# Two helices on the surface of dihydrofolate reductase

A protein surface that mixes hydrocarbon with charge makes conflicting demands on a partner. Nonpolar groups reward close packing, but burying them can also strip water from charged neighbors, which then need new partners. The site considered here, on dihydrofolate reductase from Pseudomonadota, is such a mixture of leucine, proline and methionine with acidic and basic side chains, spread over helices and loops.

The target sequence is: MPIVSLIVARARNGVIGRDNQMPWHLPEDLRYFKRVTMGKPVIMGRNTWESLGKPLPGRDNIVVTRNANYHAAGALVVDSVETAIQRAKQLATEKNCEEIMIIGGAQIYREALPLVQRAYITEIDADIDGDAFFPTLEGNWQETARESHAPCEKNPYAYSFAVLERASA

The starting design, a 63-residue minibinder with two helices, is: DIKEKIFNFITKFFTFLFRLLDFLREFLSKKDSKLSKKLKKYVKKLYKFVYKIFIFFVLNFDP

Nothing here was measured: every structure and outcome is a computed prediction. Each mutant is compared with the parent sequence, meaning the best design so far, and all substitutions are in the binder. At the outset, the calculation cannot place the binder on the target with confidence.

## F54Y

F54Y leaves the modelled interface about as it was. The substitution adds a hydroxyl to an aromatic ring in binder helix 2, allowing a hydrogen bond while preserving most of the shape. Neither version has a reliable placement, and the parent sequence stays.

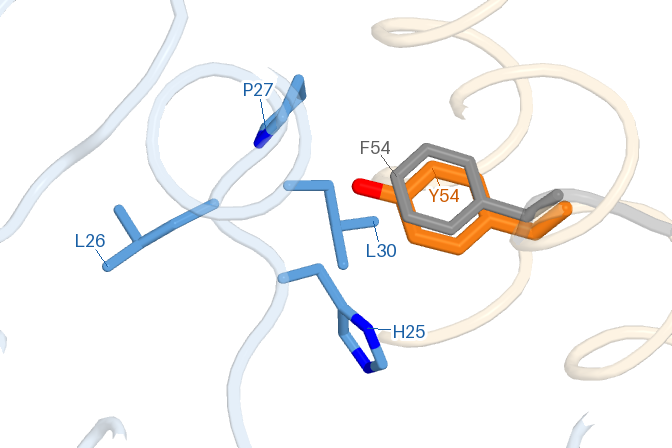
Binder substitution F54Y near target H25, L26, P27 and L30, with the old side chain gray, the new one orange and the target's residues blue. Each close-up shows one of several predicted models, with close polar atoms joined by dashes; the description keeps to bonds found in a majority of the models.

## I2K and F54Y

Pairing I2K with F54Y is predicted to be harmless, though no real gain. In this mutant, Y54 packs against target L30, while the lysine near the start of helix 1 finds no lasting partner. A ring against a leucine is a reasonable nonpolar match, but neither substitution is kept.

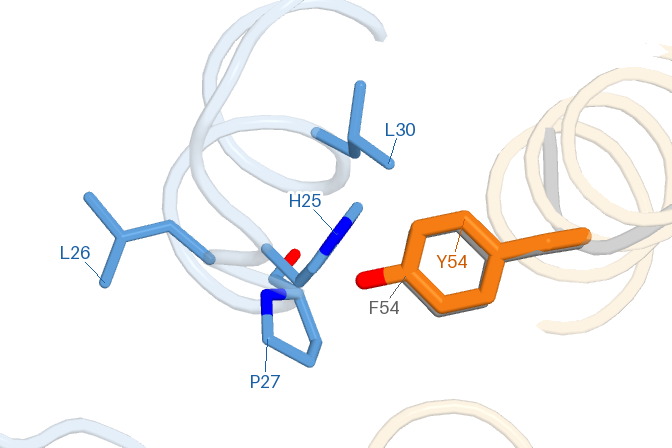
F54Y with target H25, L26, P27 and L30.

## R19Q

The calculation is indifferent to R19Q. Glutamine removes a positive charge from helix 1 while retaining the ability to form hydrogen bonds. The binder's position remains uncertain, and arginine stays.

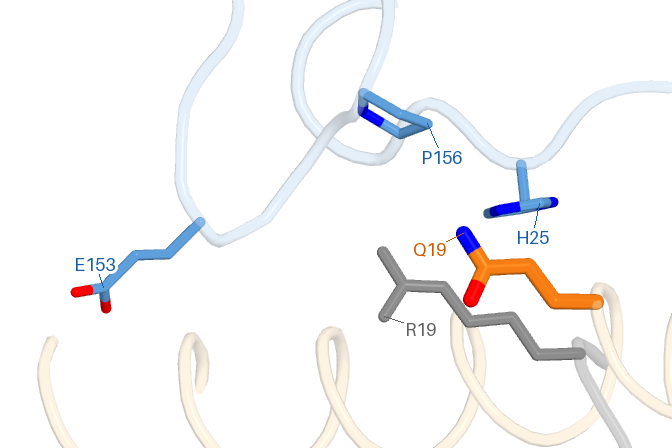
R19Q with target H25, E153 and P156.

## V58A

V58A makes little difference to the modelled interaction. Alanine suits a helix better than valine but offers less nonpolar surface. With neither version settled on the target, that trade cannot be assessed, and valine is retained.

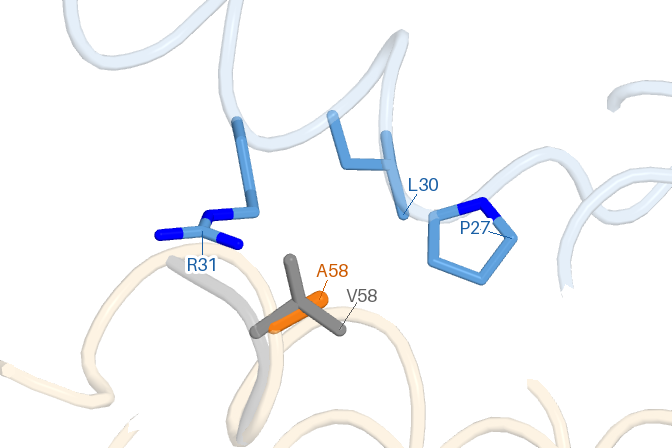
V58A with target P27, L30 and R31.

## K12R

K12R is predicted to be neutral. It keeps the positive charge in helix 1 and spreads it over a flat guanidinium group. No dependable binding arrangement emerges, and the substitution is dropped.

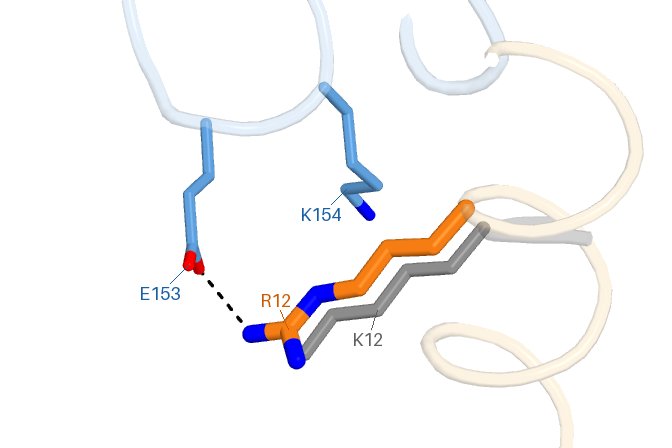
K12R with target E153 and K154.

## E4R and R25L

With E4R and R25L together, the modelled interface deteriorates. One substitution reverses a charge early in helix 1, and the other replaces a charge farther along with hydrocarbon. Neither parent nor mutant has trustworthy contacts to explain the decline or divide the blame. Both are discarded.

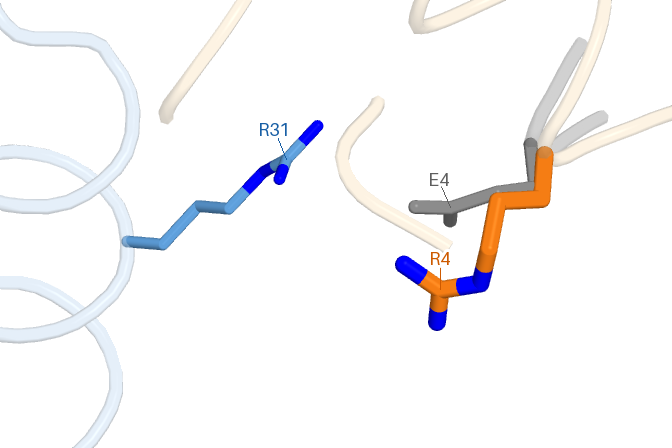
E4R with target R31.

## N8V

N8V has no clear effect in the calculation. A hydrogen-bonding amide in helix 1 gives way to a branched nonpolar group, but the binder still has no defined position. Asparagine remains.

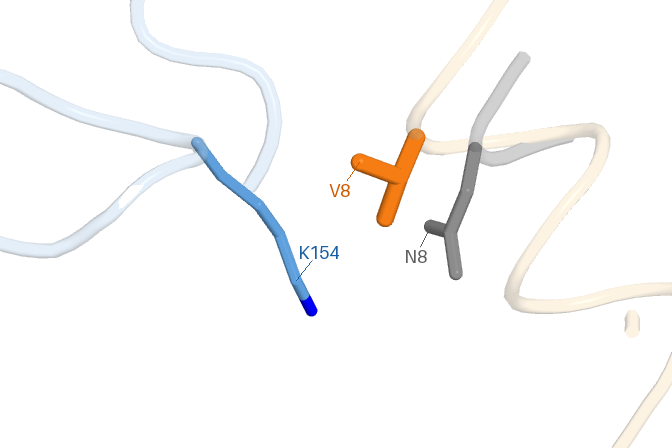
N8V with target K154.

## R25K

R25K is predicted to be harmless. Lysine preserves the charge at this helix 1 position with fewer hydrogen-bond donors. The placement is as uncertain as before, and the parent sequence is unchanged.

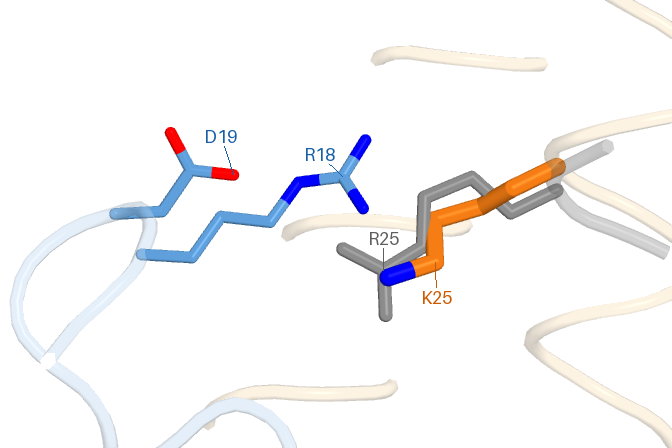
R25K with target R18 and D19.

## Y47T

The modelled interaction is much the same with Y47T. Exchanging a large aromatic residue in helix 2 for a small hydroxyl-bearing one does not settle the binder on the target, so tyrosine stays.

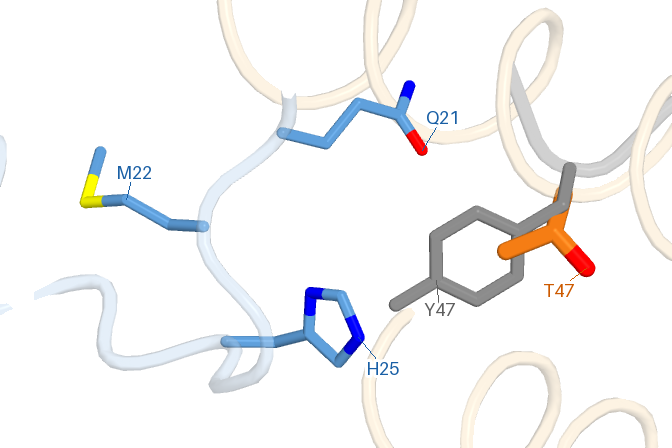
Y47T with target Q21, M22 and H25.

## F18Y and K52Y

The combination of F18Y and K52Y is disfavored by the calculation. It adds a hydroxyl to a ring in helix 1 and replaces a flexible cation in helix 2 with another ring. There are no reliable contacts from which to infer a cause, and neither substitution is carried forward.

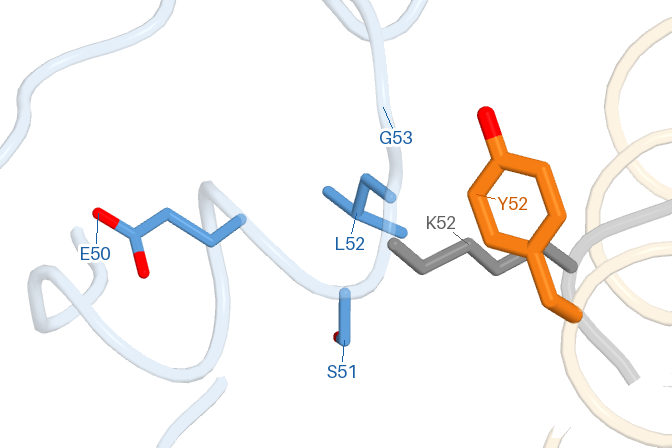
K52Y with target E50, S51, L52 and G53.

## K44N and Y47N

K44N with Y47N neither helps nor harms the modelled interface. Short amides replace a charge and a ring about one turn apart in helix 2. The complex remains ill defined, and both are set aside. Such neutral results say little about a position, since there may be no organized interface to disturb.

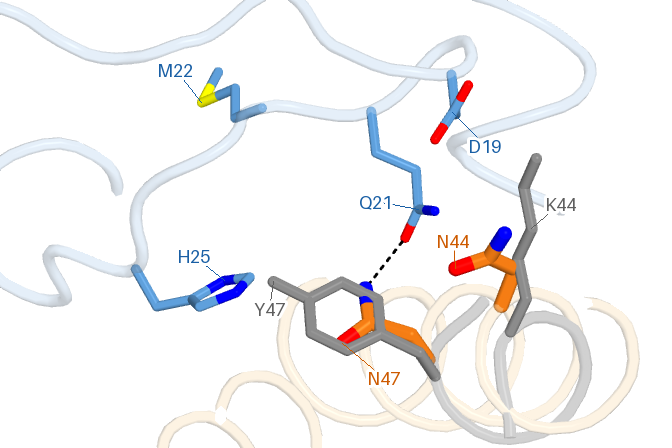
Y47N and K44N with target D19, Q21, M22 and H25.

## Y51T

With Y51T, the modelled interface improves. The binder now takes up a defined position, with T51 in helix 2 packed against target Q21 and H25. Threonine offers a methyl group and a hydroxyl close to the backbone, a sensible combination beside these polar residues. A plausible inference is that tyrosine is too bulky to let the helix approach, although its own contacts are unknown.

This mutant becomes the parent sequence, and its contacts give later substitutions something to be read against.

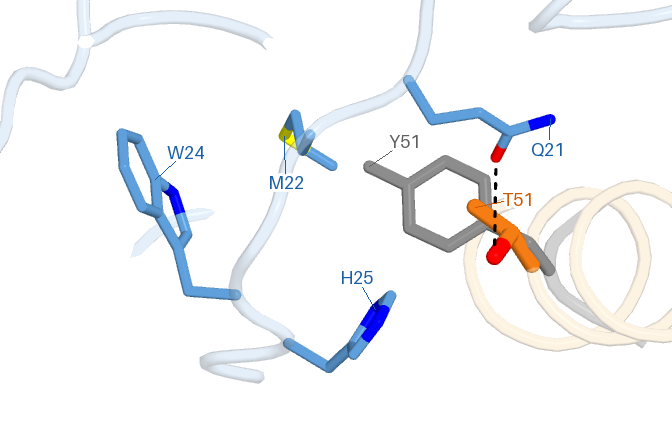
Y51T with target Q21, M22, W24 and H25.

## T11P and L59F

T11P together with L59F is predicted to be severely harmful. In the parent, binder T11 rests against target P27, while binder L59 packs on target L30 and forms a backbone hydrogen bond with target K34. The mutant has no reliable placement at all.

Proline lacks the amide hydrogen needed within a helix and may distort helix 1. Phenylalanine may crowd the space that leucine fills at the end of helix 2. Either could account for the loss, and both are rejected.

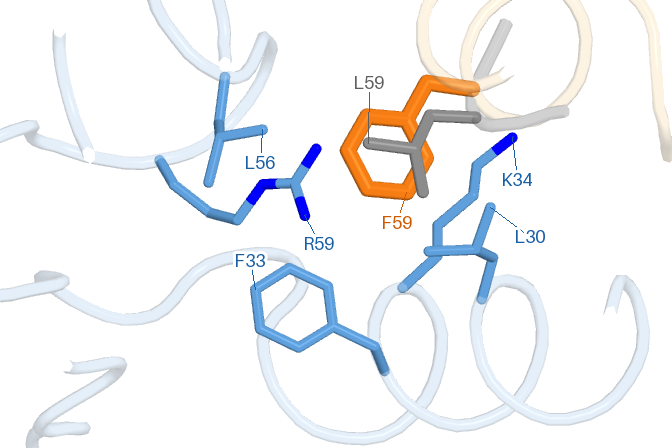
L59F with target L30, F33, K34, L56 and R59.

## N8E and T51Y

The modelled interaction gets weaker with N8E and T51Y. Before the change, binder N8 hydrogen-bonds to and packs against target K154, and binder T51 sits against target Q21 and H25. Afterward, the binder's position is uncertain again.

Glutamate could in principle pair with the lysine, so the returning tyrosine is the more natural suspect, consistent with the Y51T result. A contribution from N8E cannot be excluded. The parent keeps N8 and T51.

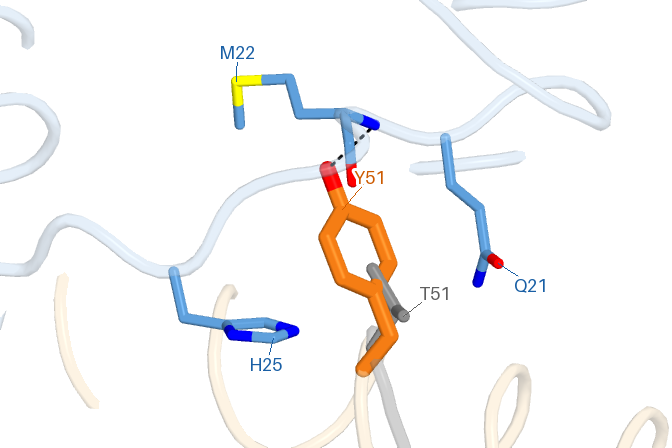
T51Y with target Q21, M22 and H25.

## R25K and F54L

The calculation disfavors R25K combined with F54L. In the parent, binder R25 lies close to the like charge of target R18, and binder F54 packs across target H25, P27 and L30. The mutant loses this defined arrangement.

Lysine would not remove the charge repulsion, and leucine may cover the patch less well than a broad ring. That points tentatively to F54L, but the earlier neutral R25K result came from a binder with no settled position and does not clear it. Neither is kept.

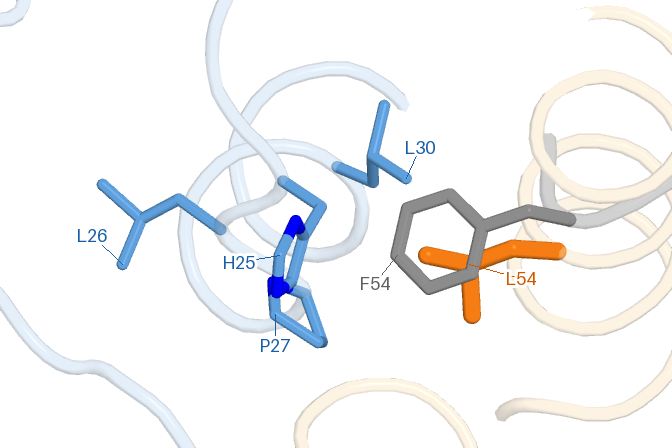
F54L with target H25, L26, P27 and L30.

## K12R in the Y51T background

Introduced into the current parent, K12R is again predicted to be harmless. Binder K12 packs against target E153 and forms a salt bridge with it. Arginine does both and also packs against target K154. Either cation appears to satisfy the glutamate, and the added contact brings no clear benefit, so lysine stays.

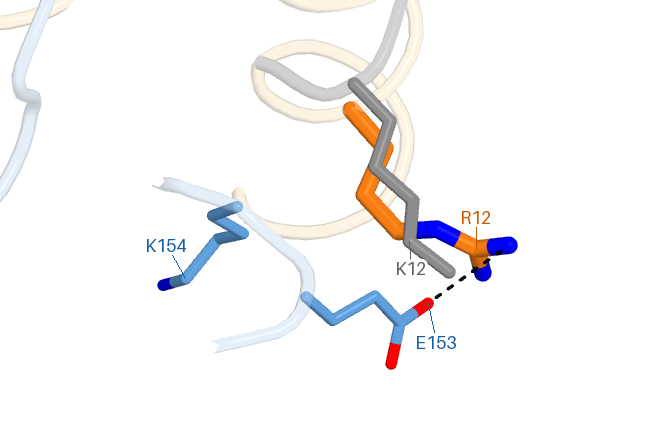
K12R with target E153 and K154.

## K52T

K52T leaves the modelled interaction essentially unchanged. Binder K52 hydrogen-bonds to the backbone of target E50 and packs on target S51. Threonine instead hydrogen-bonds to the backbone of S51. This part of the target seems to accept different polar side chains without requiring a charge. The parent retains lysine.

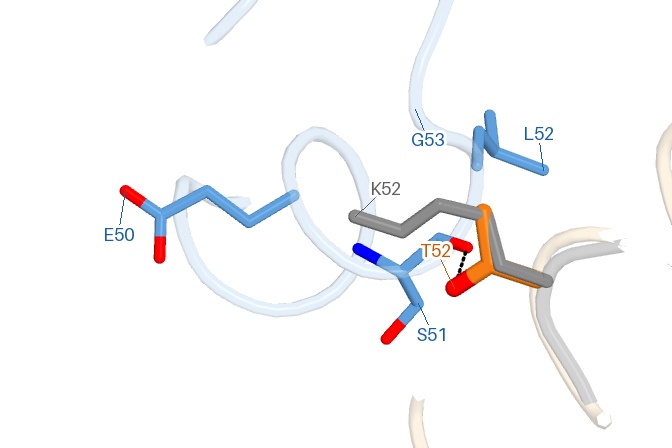
K52T with target E50, S51, L52 and G53.

## F18A

The modelled interface improves greatly with F18A. Both phenylalanine and alanine at this helix 1 position pack against target H25, so a methyl group is enough to keep the contact. Elsewhere, binder K12 shifts its packing from target E153 to K154, and binder E26 comes near target D129, an unpromising meeting of negative charges.

These contacts do not explain so large a gain. One possibility is that removing the ring lets helix 1 sit more comfortably against the histidine, much as shrinking residue 51 may do for helix 2. F18A joins Y51T in the parent sequence.

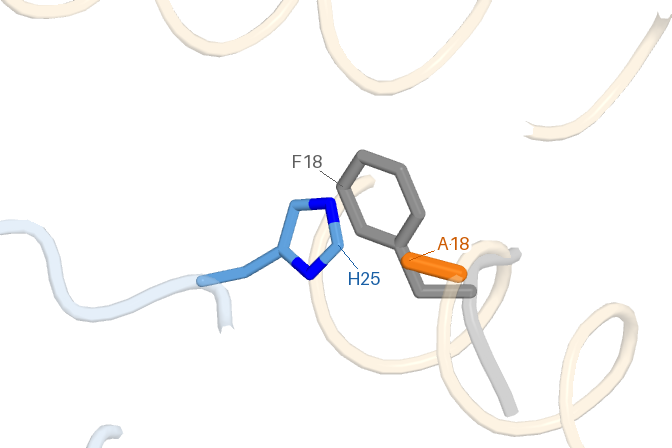
F18A with target H25.

## T15I and Y47F

T15I with Y47F is predicted to be helpful. In helix 1, T15 only grazes target H25 and K154, whereas I15 packs against target P27 and K154. In helix 2, Y47 packs on target H25, and F47 keeps that contact while adding target P23. Binder K12 also regains its packing on target E153, while binder T11 loses its contact with target P27.

Both substitutions remove a hydroxyl, and both bring a nonpolar side chain against a proline ring. Better hydrophobic packing is a reasonable explanation, though their separate contributions are unknown. Both are carried forward.

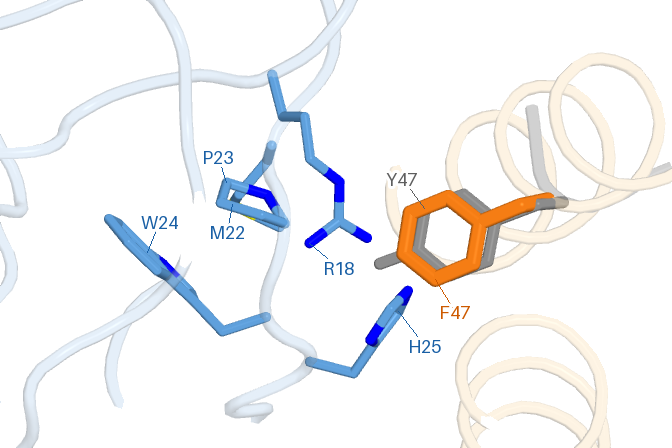
Y47F with target R18, M22, P23, W24 and H25.

## The resulting design

The best design combines T15I, F18A, Y47F and Y51T. The calculation favors it by a wide margin over the starting design and predicts its interface with confidence.

Its sequence is: DIKEKIFNFITKFFIFLARLLDFLREFLSKKDSKLSKKLKKYVKKLFKFVTKIFIFFVLNFDP

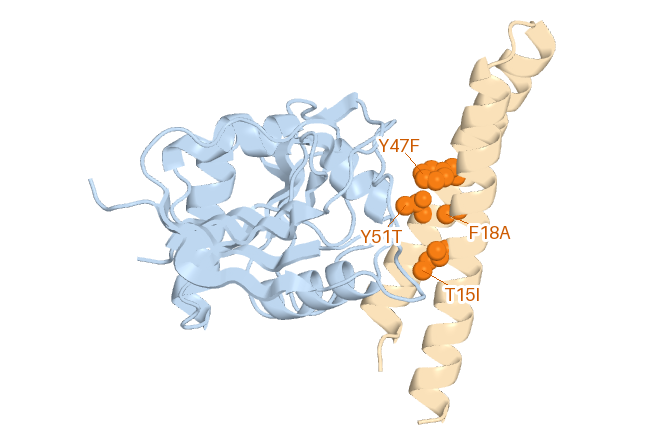
The whole final complex, with the target pale blue, the binder pale orange and the side chains that differ from the start shown as orange spheres.

## What this target asks of a binder

The predictions favor small side chains at binder positions 18 and 51, both against target H25. Alanine suffices at 18. In the final model, threonine at 51 hydrogen-bonds to H25 and packs against it and target Q21 and M22. These are the best-supported preferences, because each substitution improves the modelled interface on its own.

Around them, the predictions favor nonpolar packing. Binder I15 meets target P27 and K154, F47 meets target P23 and H25, and F54 spans target H25, P27 and L30. Binder I55, V58 and L59 also pack on target L30. The evidence for isoleucine at 15 and phenylalanine at 47 applies to the pair.

Charged and polar residues complete the modelled interface. Binder K12 forms a salt bridge with target E153, and arginine serves about equally well. Binder E4 pairs with target R31, D62 with target R31 and K34, D22 with target R18, R25 with target D129, and K44 with target D19. Binder N8 and R19 hydrogen-bond to target K154, the latter through the target's backbone, and position 52 accepts lysine or threonine. Most of these pairings are not tested individually in a settled complex. Like charges also persist, with binder R25 near target R18 and binder E26 near target D129.

The predictions argue most clearly against aromatic bulk at positions 18 and 51. More tentatively, since the evidence comes from paired substitutions, they discourage proline within helix 1, a larger residue at 59 and loss of the ring at 54. They favor a binder that leaves room around target H25, covers the nearby prolines and leucine with nonpolar side chains, and meets the surrounding charges with complementary ones.